The site on this glutaredoxin domain-containing protein from Betaproteobacteria poses a mixed chemical problem. Exposed aromatic rings lie beside an acidic side chain and loops with open backbone groups, so a binder has to cover greasy surface without leaving polar atoms unpaired.

Target sequence: MARVIMLLMIAGALQFAWKHYGTSRSNTEYSSTKMSQLASAVKPGEVTMYSTTECFYCVEAKSWLNQNGFAFTECNMTIDPRCQQEFNAYGAIGTPFLIVRGHQMKEGFSTDEFLQALSS

Starting minibinder, 65 residues: QRYVLELPPDAPDELRRRFRRALRRVARERGLPEDGPYSEEEAEEIARELMFRFGVRVEIVEDDD

Predicted complex (target, then binder):
Amino acid sequence: MARVIMLLMIAGALQFAWKHYGTSRSNTEYSSTKMSQLASAVKPGEVTMYSTTECFYCVEAKSWLNQNGFAFTECNMTIDPRCQQEFNAYGAIGTPFLIVRGHQMKEGFSTDEFLQALSS
Amino acid sequence: QRYVLELPPDAPDELRRRFRRALRRVARERGLPEDGPYSEEEAEEIARELMFRFGVRVEIVEDDD
Repeated sequence: MARVIMLLMIAGALQFAWKHYGTSRSNTEYSSTKMSQLASAVKPGEVTMYSTTECFYCVEAKSWLNQNGFAFTECNMTIDPRCQQEFNAYGAIGTPFLIVRGHQMKEGFSTDEFLQALSS
Repeated sequence: QRYVLELPPDAPDELRRRFRRALRRVARERGLPEDGPYSEEEAEEIARELMFRFGVRVEIVEDDD
């Protein structure tokens, strides 16, 4: 049983997966398979999230990462002053702030931007 | 004191509630009026804390156009 779906990755977002899965017979399943493949490729230290305890969108970002099996390190600036020092050194100004294989997500959390950084 | 903080016009109701709650807390902690207006420096400091601490992105807008 040959699967050729891997060759149809679109570097922009999850829409690469749904385009070639969904129209014929299976759509969500291929998207889940691709997400699982990306998540299994994440190595320790490749994804870091700078957060605070009071950050609303940090909760949503963590929920999405956990639901899709993406490992990450959380650096909570409310709890650890070293996290705030690192955040400031990057020149970041708002939470959540993610670094994904060296790519700095300075405009907040976007699933498209996150997946694109993992696909590079 | 010539500046206020605003959300984008299309911000969802929940973000507006979180923004108001967060702004009220930060202003009180700094001894400032909860509804402004603020000096440029005050507005910048509050905006930085809203984005940093609460993850709420705001614009600094000149009051009284």

All structures and binding changes here are computed, and none is confirmed by measurement.

At the start, the binder's first helix sets Leu15 against target Tyr57, Arg18 against target Phe56 and Arg25 against target Glu54. Binder residues 51 to 54, ending the second helix, meet the target loops around Glu54 and Thr95. The starting design is our first lead, and mutations are always in the binder.

## Variant 1: Leu15Gln and Arg25Ala

The variant with Leu15Gln and Arg25Ala is predicted to bind far less tightly than the starting design. In the first helix, Leu15 rests on target Tyr57 and Arg25 forms a salt bridge with target Glu54, but the variant cannot be placed reliably. Making the leucine polar and removing the charge could each hurt, and the pair does not tell us which matters.

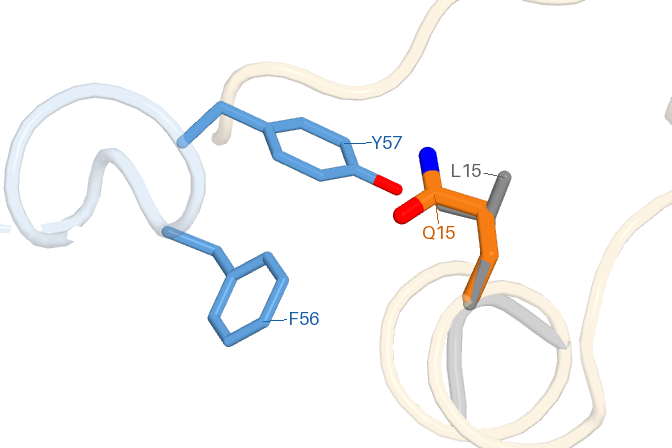
Leu15Gln laid onto the earlier pose near target Phe56 and Tyr57, with the old side chain gray, the new one orange and target residues blue. Throughout, dashed lines are the polar contacts of just the one model drawn; a bond that most other predictions lack is treated as absent in the text.

## Variant 2: Arg25Lys

The predicted effect of Arg25Lys, judged against the starting design, is an improvement. Lysine keeps the salt bridge to target Glu54 while the binder shifts. Its smaller charged tip may suit the geometry better, though the contacts do not show why. This becomes the current lead.

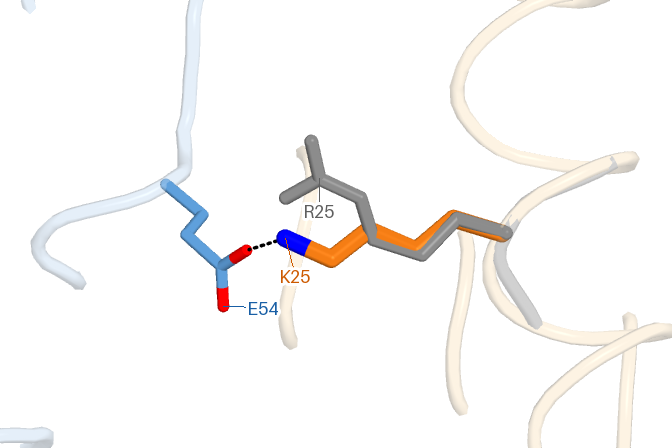
Arg25Lys beside target Glu54, with the old binder laid onto the new pose.

## Variant 3: Phe54Leu and Glu62Trp

When Phe54Leu and Glu62Trp enter the current lead, predicted binding declines sharply. Binder Phe54 lies against target Glu54, whereas Glu62, on the second strand, only grazes target Val4. The variant has no dependable pose. I suspect the lost ring, given its central position, but this pair cannot establish that.

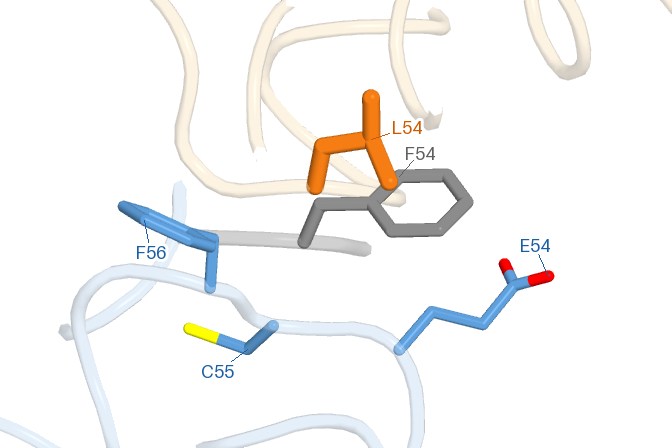
Phe54Leu with target Glu54, Cys55 and Phe56.

## Variant 4: Gly55Gln

The computed outcome for Gly55Gln, compared with the current lead, is a large loss. Gly55 sits in the loop after the second helix, lightly touching target Cys55, Tyr57 and Thr95. With glutamine, no convincing complex emerges. There may be too little room for a side chain, or the turn may need backbone angles that favor glycine.

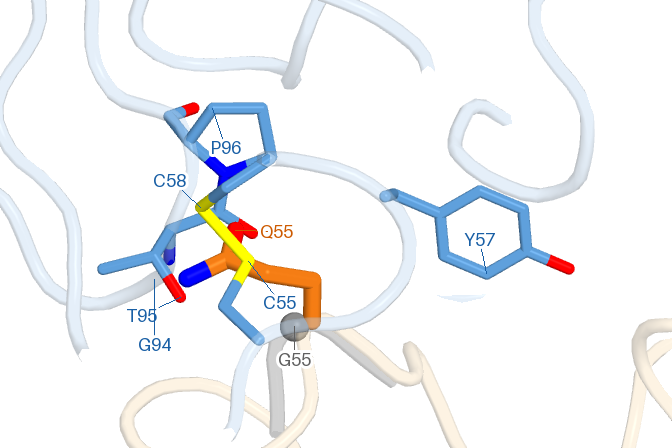
Gly55Gln laid onto the earlier pose, near target Cys55, Tyr57 and Thr95.

## Variant 5: Arg57Glu

The Arg57Glu variant is predicted to bind much less tightly than the current lead. This loop arginine leans on target Gly94 and hydrogen-bonds to its backbone. Glutamate reverses the charge and cannot donate a hydrogen bond from its side chain, which may be why the variant finds no settled position.

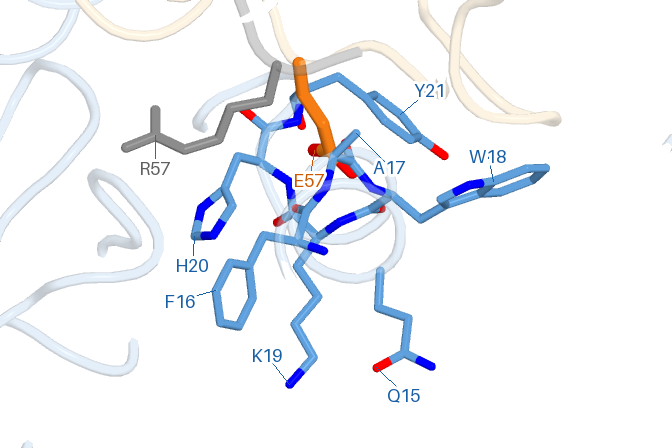
Arg57Glu laid onto the earlier pose, with target residues Gln15 through Tyr21.

## Variant 6: Tyr3Gln and Pro9Tyr

The effect of Tyr3Gln with Pro9Tyr is a reduction in predicted binding. Position 3, on the first strand, makes no lasting target contact with either residue. Loop residue Pro9 rests on target Trp18, and tyrosine loses that contact as the pose shifts. This could explain the result, but either mutation might also disturb the binder's fold.

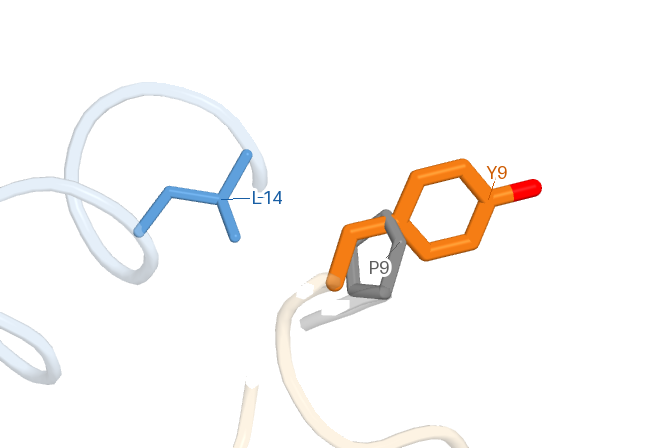
Pro9Tyr near target Leu14, with the old binder laid onto the new pose.

## Variant 7: Glu44Tyr

When Glu44Tyr is introduced into the current lead, modelled binding declines. Neither side chain at this second-helix position holds onto the target. The binder shifts, however, and its Arg53 stops packing against target Glu54, so the cost appears to be indirect.

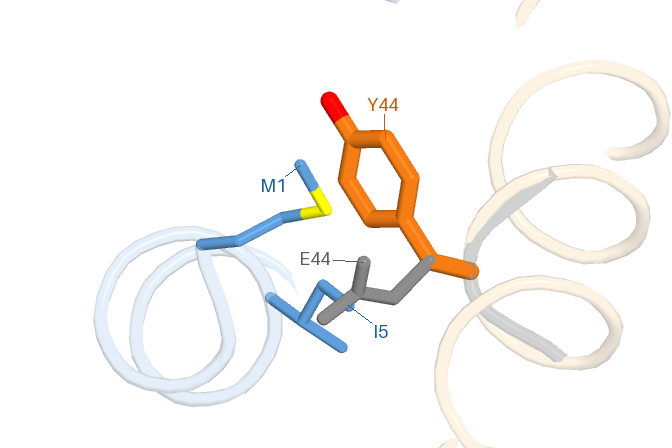
Glu44Tyr with target Met1 and Ile5, the old binder laid onto the new pose.

## Variant 8: Phe52Arg

The predicted outcome for Phe52Arg, against the current lead, is a gain. Phe52 nestles against target Met77, Gln84 and Phe87, with a backbone hydrogen bond to target Thr95. Arginine gives up Met77 but keeps the Phe87 and Thr95 interactions, adding a hydrogen bond to Gln84 and a main-chain bond with target Ile93. The pose shifts, and binder Met51 loses a hydrogen bond to Thr95.

Arginine probably suits this partly polar patch because its long stem can pack while its tip donates hydrogen bonds. The current lead now carries Lys25 and Arg52.

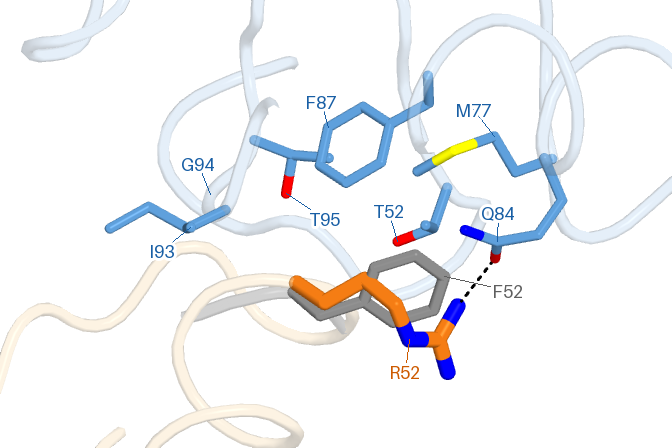
Phe52Arg among target Met77, Gln84, Phe87, Ile93 and Thr95.

## Variant 9: Gly55Leu

The Gly55Leu variant is expected to bind far less tightly than the current lead. Glycine's glancing contacts with target Cys55, Tyr57 and Thr95 again give way to an unreliable pose. A hydrophobic replacement fares as badly as a polar one, pointing to size or backbone geometry as the constraint.

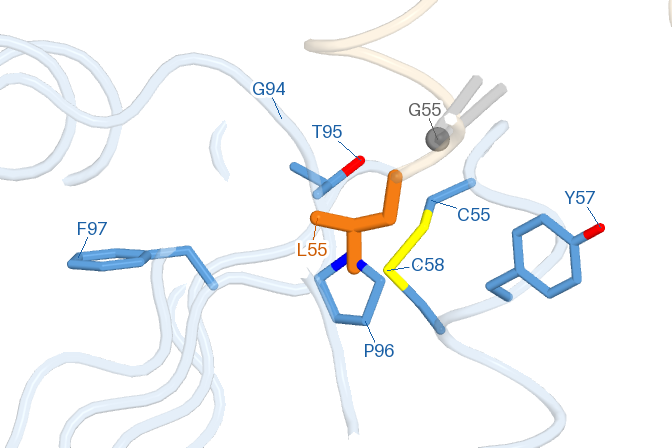
Gly55Leu laid onto the earlier pose, near target Cys55, Tyr57 and Thr95.

## Variant 10: Ala27Ile and Phe54Tyr

The computed effect of Ala27Ile with Phe54Tyr is a large reduction in binding. Position 27, in the first helix, has no stable target contact before or after. Phe54 packs against target Glu54 and pairs its backbone with target Phe56, whereas tyrosine makes a backbone hydrogen bond to target Thr95 instead. Binder Glu14 and Leu15 also come off target Phe56 and Tyr57, respectively. The added hydroxyl may force this shift, though Ile27 could contribute.

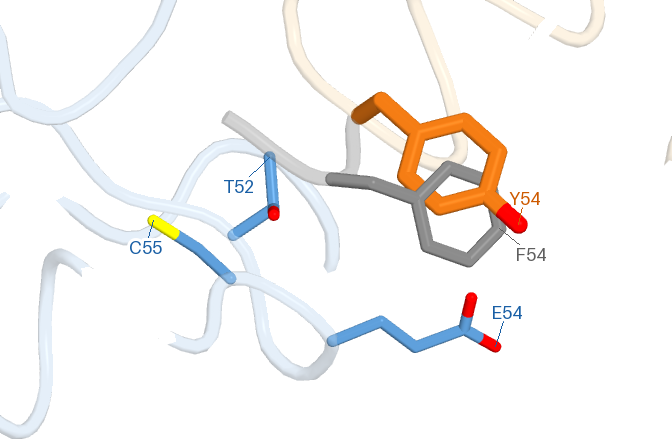
Phe54Tyr with target Thr52, Glu54 and Cys55.

## Variant 11: Val56Ile

With Val56Ile in the current lead, predicted binding falls steeply. The loop valine has no persistent target contact, and isoleucine merely brushes target Ile93, yet the binder adopts a different pose. That contact hardly explains the drop; perhaps the extra bulk reshapes the loop.

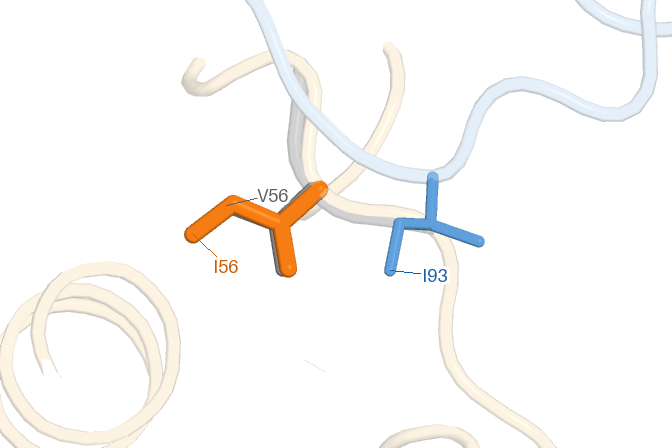
Val56Ile near target Ile93, with the old binder laid onto the new pose.

## Variant 12: Phe54Asn

The modelled outcome for Phe54Asn is a heavy loss relative to the current lead. Phenylalanine packs against target Glu54 and bonds to the backbone of target Phe56, but asparagine yields no trustworthy pose. A small polar amide probably cannot replace the ring's broad packing surface.

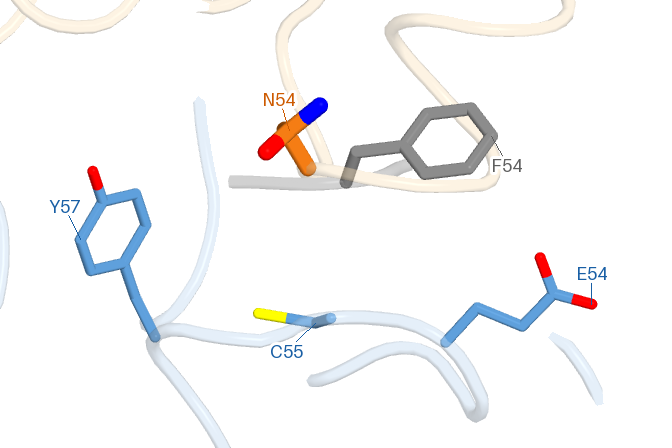
Phe54Asn with target Glu54, Cys55 and Tyr57.

## Variant 13: Arg57Glu

Made now alongside Arg52, the Arg57Glu variant is predicted to bind less tightly than the current lead. Here Arg57 only skims target Ile93, Gly94 and Lys106 through Gly108. In the shifted pose, glutamate grazes target Leu8 and Ile10, while binder Glu44 and Glu62 meet target Met6 and Arg3, respectively. These new contacts apparently do not compensate. The penalty is smaller than before, but both backgrounds favor arginine.

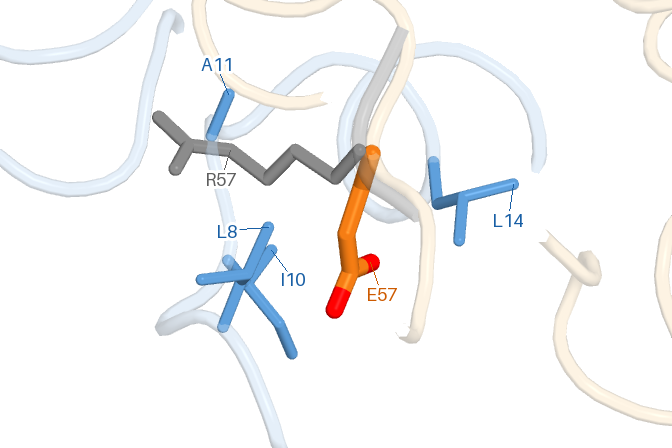
Arg57Glu near target Leu8 and Ile10, with the old binder laid onto the new pose.

## Variant 14: Glu14Phe

The effect of Glu14Phe, judged against the current lead, is a reduction in computed binding. Glu14, in the first helix, lies against target Phe56. One might expect two rings to pair well, but the binder shifts and the new phenylalanine finds no steady partner.

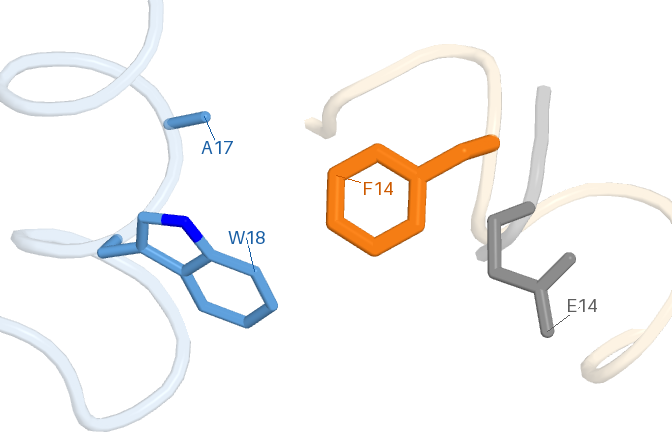
Glu14Phe with target Ala17 and Trp18, the old binder laid onto the new pose.

## Variant 15: Phe54Leu

When Phe54Leu is introduced alone, predicted binding declines sharply. Leucine preserves both the packing on target Glu54 and the backbone bond with target Phe56, and binder Leu15 gains contact with Phe56. However, the pose shifts and binder Arg52 loses its main-chain bond with target Ile93. The ring may seat the helix so that both target loops are engaged together.

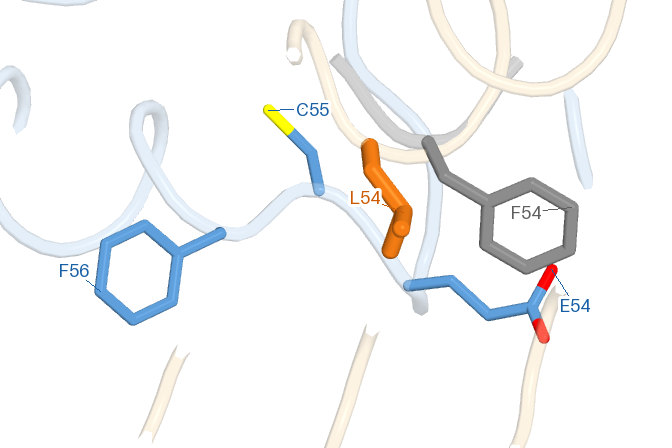
Phe54Leu beside target Glu54, Cys55 and Phe56, with the old binder laid onto the new pose.

## Variant 16: Phe54Ala

The predicted outcome for Phe54Ala, compared with the current lead, is a large loss. Alanine retains the backbone bond with target Phe56 but no longer packs against target Glu54. As with leucine, the binder shifts, its Leu15 reaches Phe56 and its Arg52 loses the bond to target Ile93. The backbone bond at position 54 seems insufficient without phenylalanine's particular shape.

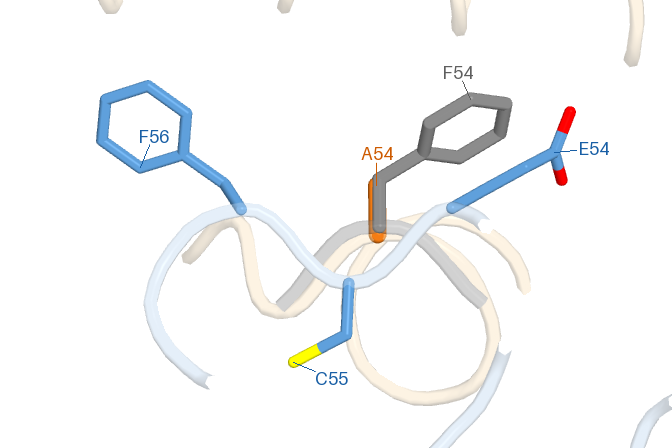
Phe54Ala with target Glu54, Cys55 and Phe56.

## Variant 17: Arg18Phe and Met51Ala

The variant with Arg18Phe and Met51Ala is predicted to bind more tightly than the current lead. Phe18 takes over arginine's contact with target Phe56, plausibly a better match of ring to ring. Ala51 keeps methionine's packing on target Ile93 and its main-chain bond with target Thr95. As the pose adjusts, binder Leu15 moves from target Tyr57 to Phe56, and Arg52 adds packing against target Gln84. Neither mutation can be credited alone, and both pass into the current lead.

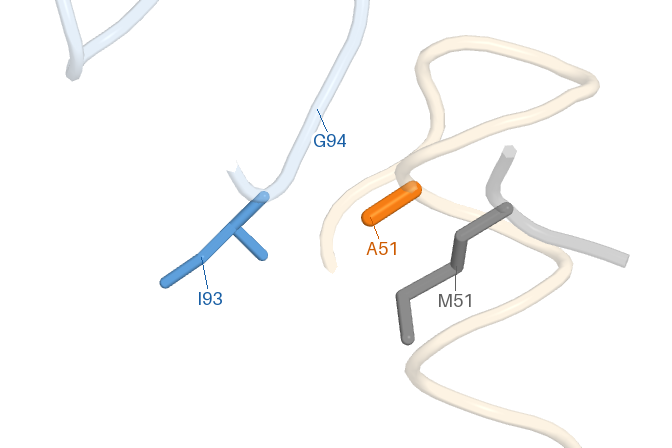
Met51Ala beside target Ile93 and Gly94.

## Variant 18: Arg52Phe

The predicted effect of the reversion Arg52Phe on the current lead is a reduction in binding. Phenylalanine keeps the contact with target Phe87 and the backbone bond to target Thr95, but loses the interactions with target Gln84 and Ile93. This supports the idea that arginine's advantage lies in those contacts, and Arg52 stays.

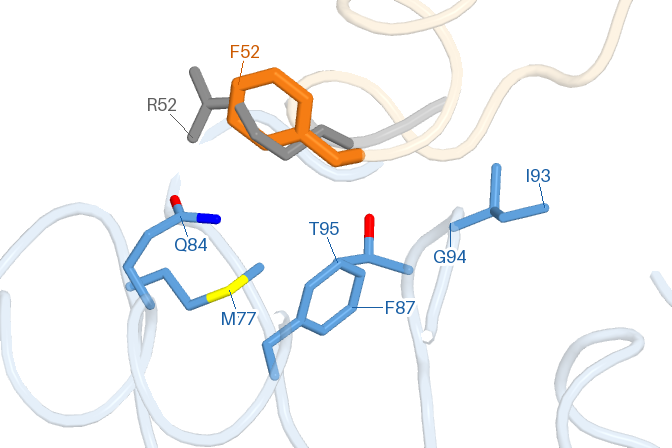
Arg52Phe among target Gln84, Phe87, Ile93 and Thr95, with the old binder laid onto the new pose.

## What the target wants

The best design is variant 17, carrying Arg18Phe, Arg25Lys, Met51Ala and Phe52Arg. It is predicted to bind far better than the start, and its interface is modelled with confidence.

Final sequence: QRYVLELPPDAPDELRRFFRRALRKVARERGLPEDGPYSEEEAEEIARELARRFGVRVEIVEDDD

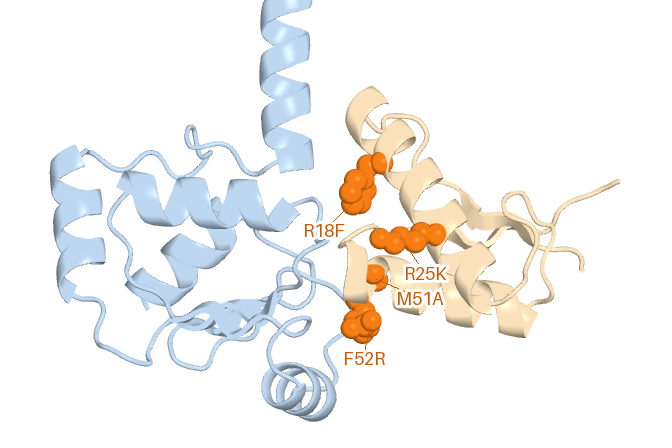
The final complex, with the target pale blue, the binder pale orange and side chains that differ from the start as orange spheres.

The predictions favor an interface carried by binder residues 51 to 54, whose backbones hydrogen-bond to the target loops. Alanine suffices at 51, at least alongside Phe18. Position 52 prefers arginine, which packs against target Phe87 while bonding to target Gln84. Arg53 and Lys25 supply positive charges for target Glu54, and position 54 favors phenylalanine over every replacement tried. On the first helix, Glu14, Leu15 and Phe18 gather around target Phe56.

The same predictions argue against smaller or more polar residues at binder position 54, added bulk at Gly55 or Val56, and glutamate at 57. They also give no support to aromatic rings at 14 or 44, where the new side chains find no steady contact with the target.